# Mutating a minibinder against UPF0250 protein CMQ20_11345

An arginine near the end of the chain marks this site on UPF0250 protein CMQ20_11345, from Gammaproteobacteria. It offers a binder a positive charge, a long stem to lean on and a strand backbone to pair with.

The target sequence: MLFKAVRWRPPRNLALCGWRSDVKEPKIQFPCDYPIKVIGESRPDFRDEVISIVRRFDPTIALDKLKEKPSSKGKYSSITVMLWATGEPQVMELFEELKKCTGVRLVL

The starting 67-residue minibinder: SNYTPEFDVTEIEENDNRILEVTATVYLDDGEPIKFQFRVFLFGDDISEDDLLDVMEDAVEDILDLQ

Predicted starting complex, target first:
Amino acid sequence: MLFKAVRWRPPRNLALCGWRSDVKEPKIQFPCDYPIKVIGESRPDFRDEVISIVRRFDPTIALDKLKEKPSSKGKYSSITVMLWATGEPQVMELFEELKKCTGVRLVL
Amino acid sequence: SNYTPEFDVTEIEENDNRILEVTATVYLDDGEPIKFQFRVFLFGDDISEDDLLDVMEDAVEDILDLQ
């Protein structure tokens, strides 16, 4: 396993979501399906708390738009949600609310 | 492993958020490497580098499965 610290800069510092395999266009065109991965401590109510937060920003969220699995090492739970994103401010507000959620460690 | 991603990481701070700007490079059997670019928003100081690498490797695997 290699981890290299080599500086790379996207064309715009706010234009990337973490999931595109080809970065030809750095700007996100809203509205769009915006994949979000939430990583946190494994606990019984983790999924329900994350879902309740995300639904405040996209009321259409249901089980078919969400996947929960343990991390490959088993220490964390990972929730992948396909958000219907209407703008960058909405996404950033969602991230700030997730930041307040007990046990959430990162979002990408 | 020949399929283990290499990560290029730059940490920045914006509006009191710790953010990693990540480029992941995946070397396939032959041909040009594939690059993924994403941001990681860190919500604390208590995740180890090893755990972070594991999570990022999992994310890259999920992205590759979407292709």

Every structure and change in binding here was computed, not measured.

At the start, the binder's third strand ran alongside the target strand carrying that arginine, R105. Binder F41 and F43 reached toward a neighboring target helix, while the binder's own acidic helix faced a lysine-rich sheet.

## Round 1: F7K and L53I

F7K with L53I ranked far lower than the starting design, and no reliable pose emerged. Neither original residue steadily touched the target, so contacts don't explain this; the binder's own fold may have suffered.

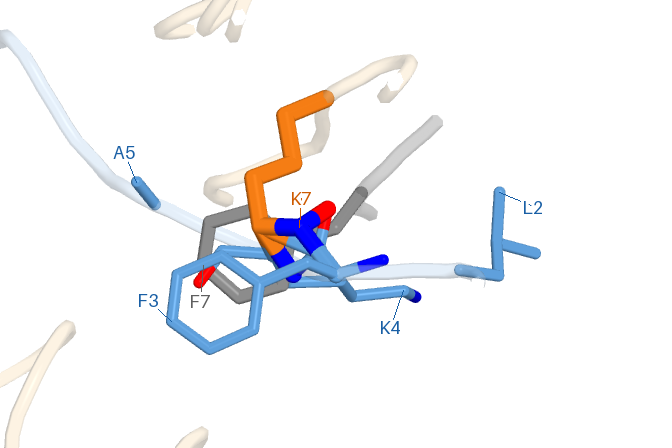
F7K near target L2, F3, K4 and A5, with the old side chain gray, the new one orange and the target blue. Only one of the repeated predictions is pictured each time, with dashes for its possible hydrogen bonds; the text follows the consensus of the predictions, so the two can differ.

## Round 2: E21V, F43S and L53F

E21V, F43S and L53F were predicted to impair binding severely, leaving the pose uncertain. Only F43 had been a steady contact, nestled against target L98, K99, V104 and V107. Serine is probably too small and polar for that pocket, though the other mutations may have contributed.

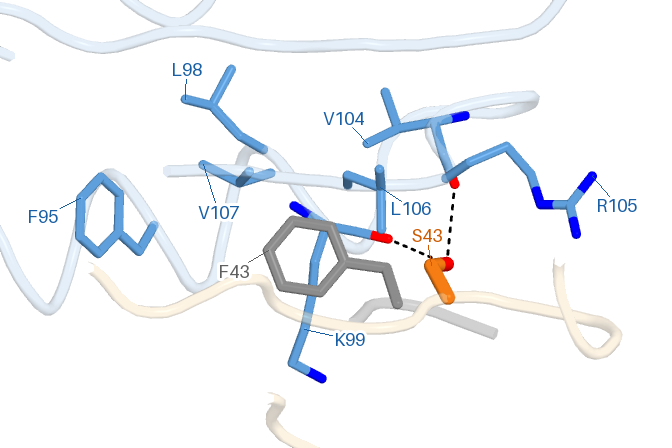
F43S with target L98, K99, V104 and V107.

## Round 3: F41G, F43W and Q67A

With F41G, F43W and Q67A, predicted binding was much weaker and the binder could not be placed confidently. Glycine removed the ring that had covered target M92 and F95, while tryptophan may have crowded the adjacent pocket. Q67 had no lasting contact.

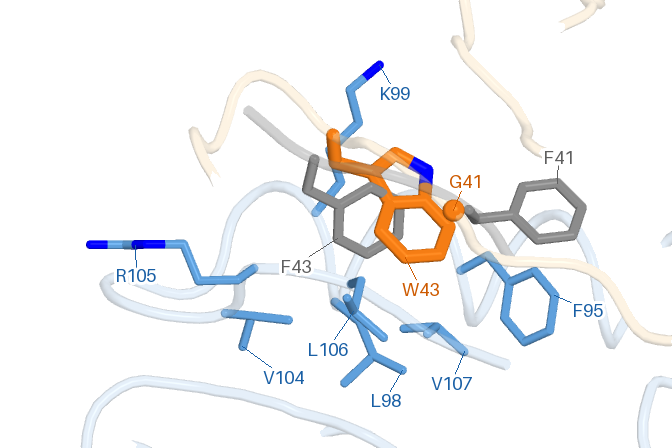
F43W and F41G laid onto the earlier pose, near target F95, K99 and V107.

## Round 4: V40K and I63H

V40K and I63H were expected to hurt badly, and gave no dependable pose. Binder V40 had rested on target L106 and L108, and I63 on target W19. Burying a lysine's charge against leucines is a plausible cost.

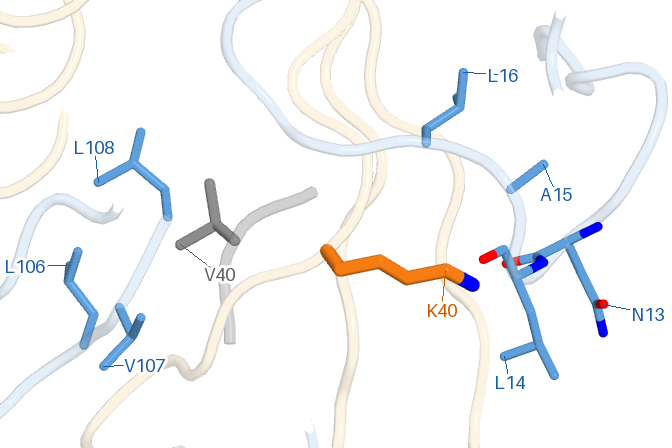
V40K laid onto the earlier pose, near target L106, V107 and L108.

## Round 5: E21D and Q37Y

E21D and Q37Y left the ranking essentially unchanged. Binder position 21 stayed out of contact. In a shifted pose, the tyrosine lay along target S21 to K24 and paired backbones with R20, where glutamine had only grazed the surface. The starting design remained the running best.

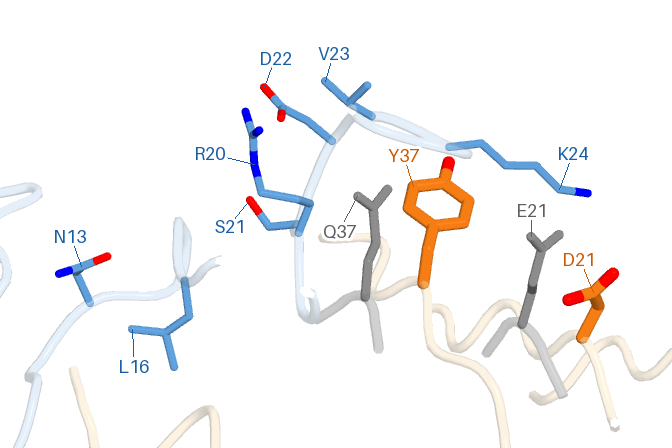
Q37Y and E21D, with target R20, S21, D22, V23 and K24.

## Round 6: N17D and L53Q

N17D with L53Q was predicted to destabilize the complex. Binder N17 had hydrogen-bonded to target E96 and K99. Aspartate formed a salt bridge with the lysine but sat close to the glutamate, probably repelling it. Position 53 stayed off the interface, and the shifted pose lost binder D46's salt bridge to target R105.

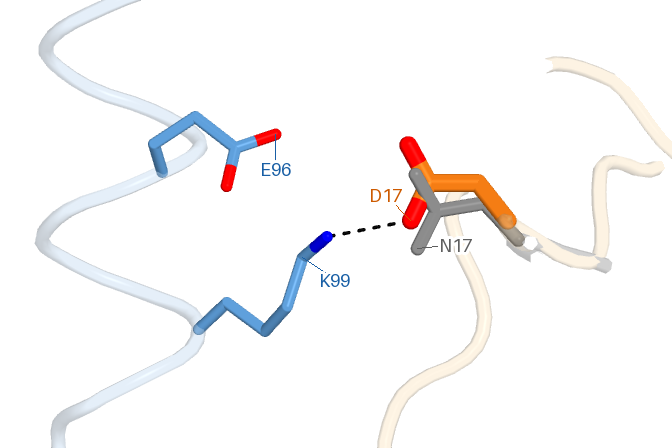
N17D with target E96 and K99, the old binder laid onto the new pose.

## Round 7: K35T and G44S

K35T and G44S ranked higher, and both were carried forward into the running best. Binder position 35 gave up a faint touch on target S21. S44 made a backbone hydrogen bond with target R105, which glycine had only brushed, and binder I47 moved from target Y76 onto R105 and L106. The less flexible serine may have steadied this loop, though it was not tested alone.

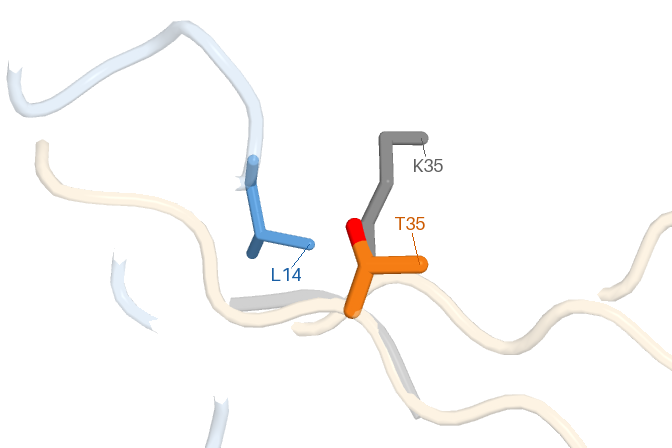
K35T near target L14, the old binder laid onto the new pose.

## Round 8: I34L, F41Y and D51E

I34L, F41Y and D51E made little predicted difference. Position 34 remained out of contact, and tyrosine kept phenylalanine's hold on target M92, F95 and V107. Binder E51 traded a salt bridge with target K75 for one with R105, apparently an even exchange.

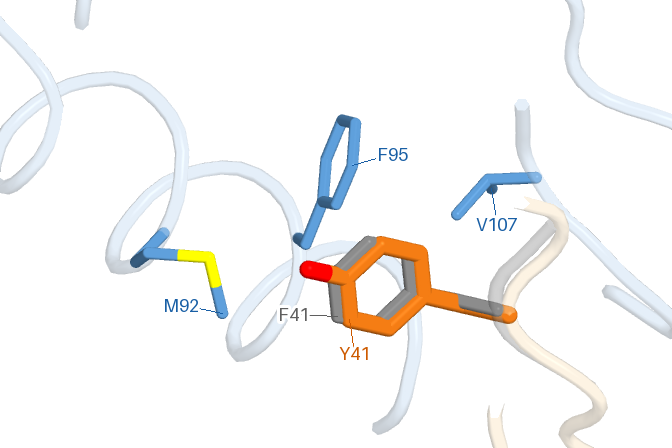
F41Y with target M92, F95 and V107, the old binder laid onto the new pose.

## Round 9: Q37F, F41Y and E57R

Q37F, F41Y and E57R ranked level with the running best. Binder F37 merely skimmed target G18 and W19, and R57 found no partner. Y41 again preserved the old contacts, suggesting room for a hydroxyl there.

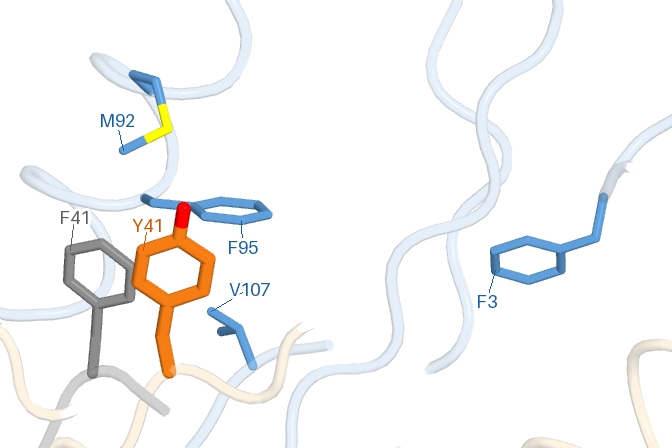
F41Y with target F3, M92, F95 and V107.

## Round 10: I34F, L42V and F43Q

Predicted binding fell sharply with I34F, L42V and F43Q. Binder F34 had no steady contact, and V42 still met target L106. Q43 kept its backbone bond to target R105 but lost L98 and V107, suggesting that a polar side chain fills this pocket poorly.

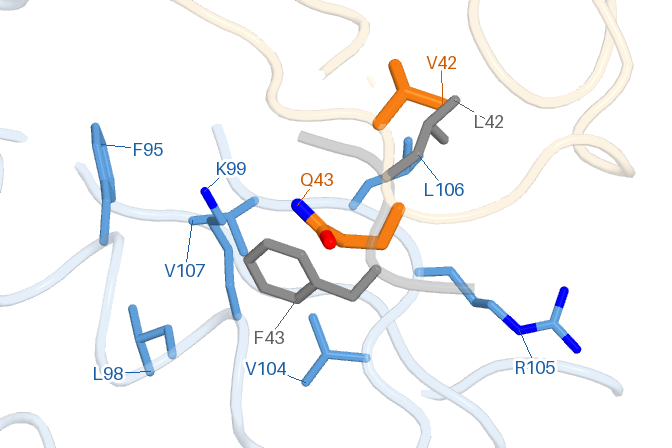
F43Q and L42V with target L98, R105, L106 and V107.

## Round 11: Q37F, I47M and I63A

Q37F, I47M and I63A were predicted to improve binding, and all joined the running best. Binder F37 settled on target S21, while position 63 had no steady contact before or after. Methionine kept isoleucine's contacts with target R105 and L106 and added Y76. Its flexible reach may have helped, but the credit cannot be divided.

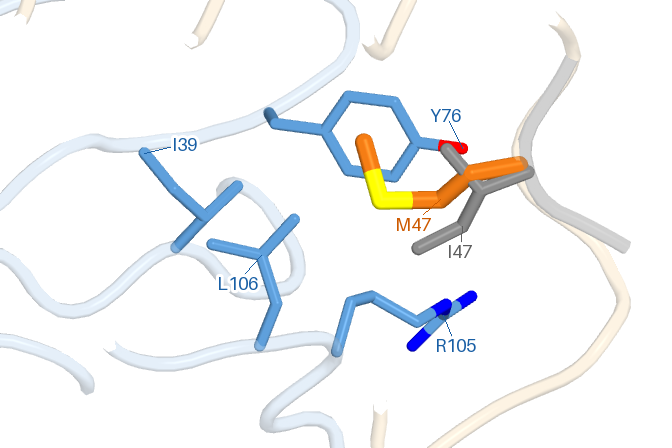
I47M with target I39, Y76, R105 and L106.

## Round 12: F37Y, R39I and F43Y

F37Y, R39I and F43Y were expected neither to help nor to hurt. The binder's ring at 37 moved from target S21 to R20, and binder position 39 stayed marginal. Y43 lost target L98 but hydrogen-bonded to the F95 backbone, perhaps compensating for burying its hydroxyl.

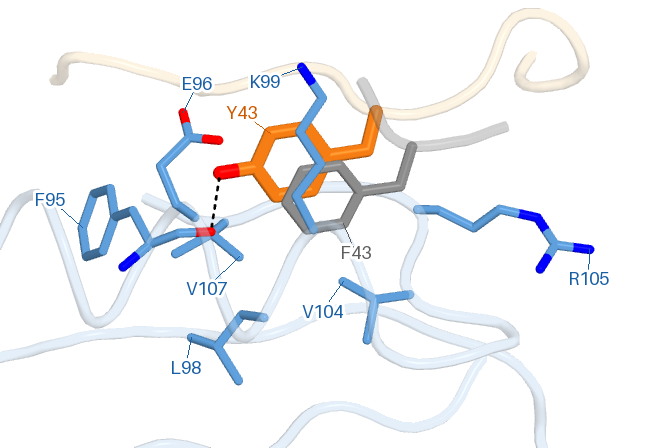
F43Y with target F95, L98, K99, V104 and V107.

## Round 13: S44N and M47Y

S44N and M47Y together ranked far lower. Asparagine lost serine's backbone bond to target R105, and tyrosine held R105 and L106 but let go of Y76. Both contacts had appeared in earlier gains, so either loss could have mattered.

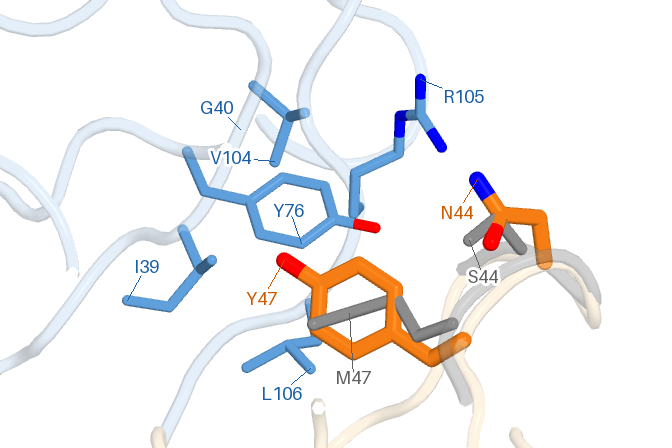
M47Y and S44N with target Y76, R105 and L106.

## Round 14: F37L and M47F

With F37L and M47F, predicted binding held steady. Binder L37 left target S21 and scarcely reached G18 and W19. F47 kept methionine's partners and added target I39, so ring size alone seems an unlikely explanation for the previous round.

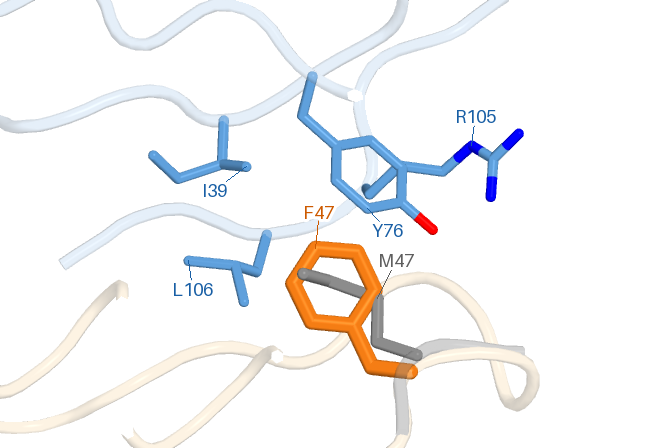
M47F with target I39, Y76, R105 and L106.

## Round 15: S1T, F41L and Q67E

S1T, F41L and Q67E were predicted to destabilize the complex greatly. Neither end of the binder steadily touched the target. L41 retained target F95 and its backbone bond to V107, but no longer packed against M92 or V107. Leucine probably covers too little of this patch.

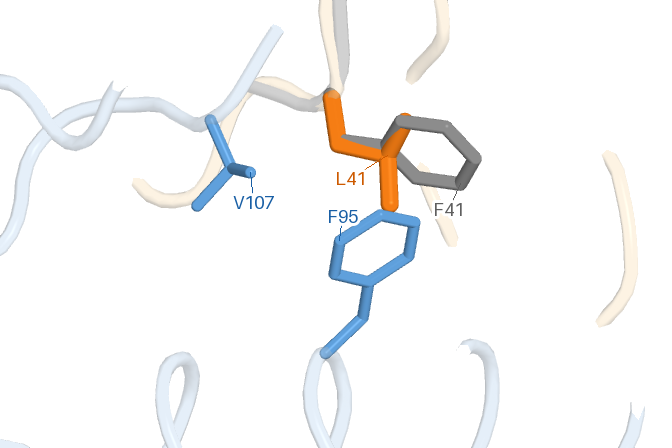
F41L with target F95 and V107, the old binder laid onto the new pose.

## Round 16: T35R, V40T and D51W

T35R, V40T and D51W made predicted binding much weaker. In a shifted pose, binder R35 reached target P26, while the more polar T40 lost target L106. W51 abandoned aspartate's salt bridge with target K75 for contacts with I39, L106 and S72. Its bulk may have displaced the binder's helix.

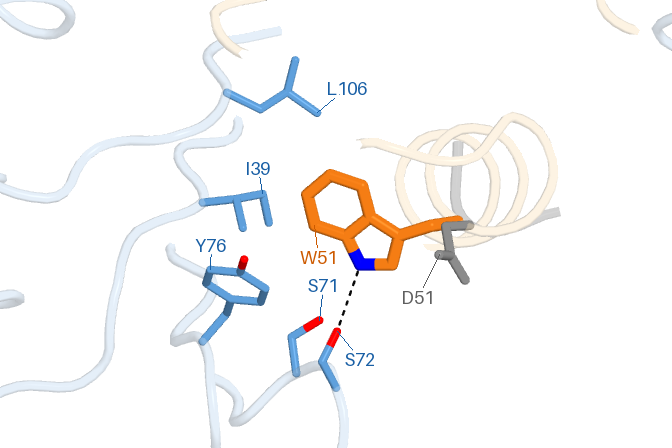
D51W with target I39, S72 and L106, the old binder laid onto the new pose.

## Round 17: F37L, F43Y and D51Y

F37L, F43Y and D51Y were expected to hurt considerably. Binder L37 moved to target I28, Y43 lost its backbone bond to target R105, and Y51 gave up target K75 and Y76. The first two mutations had been tolerated in other combinations, which casts suspicion on replacing the acid at 51.

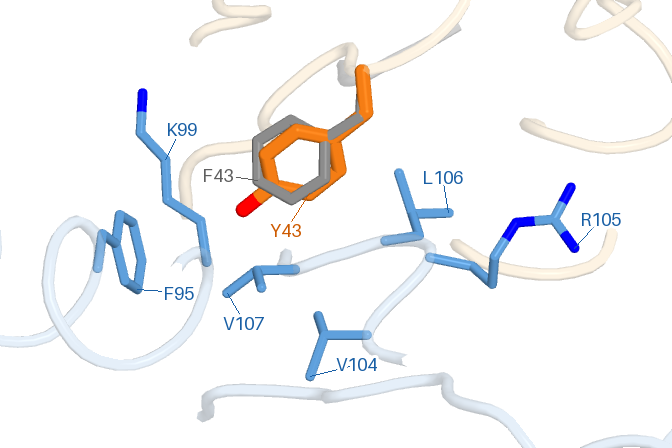
F43Y with target K99, R105, L106 and V107, the old binder laid onto the new pose.

## Round 18: N17Q and D65Y

N17Q with D65Y ranked about the same as the running best. Glutamine kept the hydrogen bond to target K99 but dropped the one to E96, and position 65 stayed out of contact. A neutral amide seemed sufficient at binder position 17.

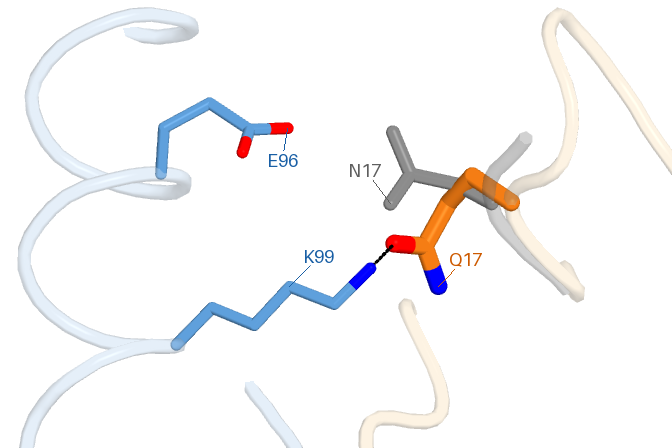
N17Q with target E96 and K99.

## Round 19: F43W and D58Y

F43W and D58Y were predicted to impair binding heavily, with no trustworthy pose. Binder D58 had only grazed target K37 and K69, whereas F43 had been well enclosed. The result echoed round 3, again suggesting that tryptophan is too large, though it was never tested alone.

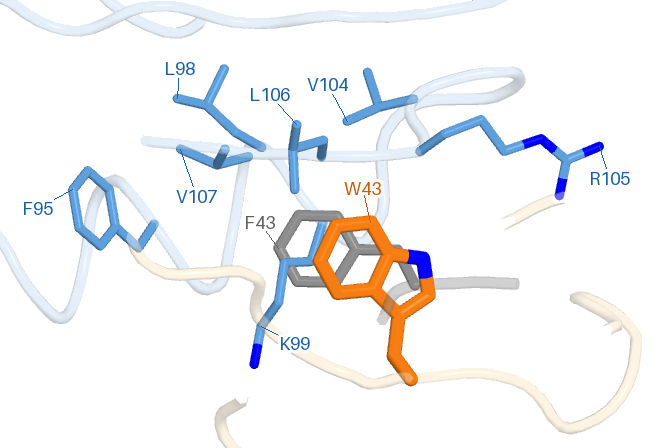
F43W with target F95, L98, K99, V104 and V107.

## The overall best

The round 11 design, carrying K35T, Q37F, G44S, I47M and I63A, ranked far higher than the start and had a confidently predicted interface.

Its sequence: SNYTPEFDVTEIEENDNRILEVTATVYLDDGEPITFFFRVFLFSDDMSEDDLLDVMEDAVEDALDLQ

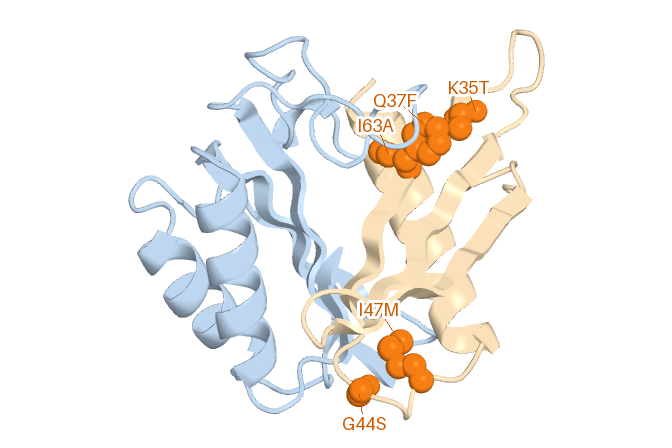
The final complex, target pale blue and binder pale orange, with side chains that differ from the start as orange spheres.

## What this target wants

The predictions favor a binder that pairs backbones with target R105 and V107 and presents aromatic rings at 41 and 43. Phenylalanine suited both, while tyrosine was tolerated at 41 and, in one combination, at 43. Binder V40 and L42 supplied hydrophobic cover for target L106, with V40 also reaching L108.

In the following loop, the predictions favor serine at 44, with methionine or phenylalanine at 47 spanning target Y76, R105 and L106. Around that core, they favor a neutral amide at 17 and an acid at 51, alongside binder D46 facing target R105 and D62 facing target K37, K67 and K69.

Since mutations always came in groups, the warnings are inferences. The predictions argue against smaller side chains at 41; serine, glutamine or tryptophan at 43; polar residues at 40; a negative charge at 17; and bulky rings at 51. Even binder positions away from the target deserve care, since every variant that changed L53 ranked lower.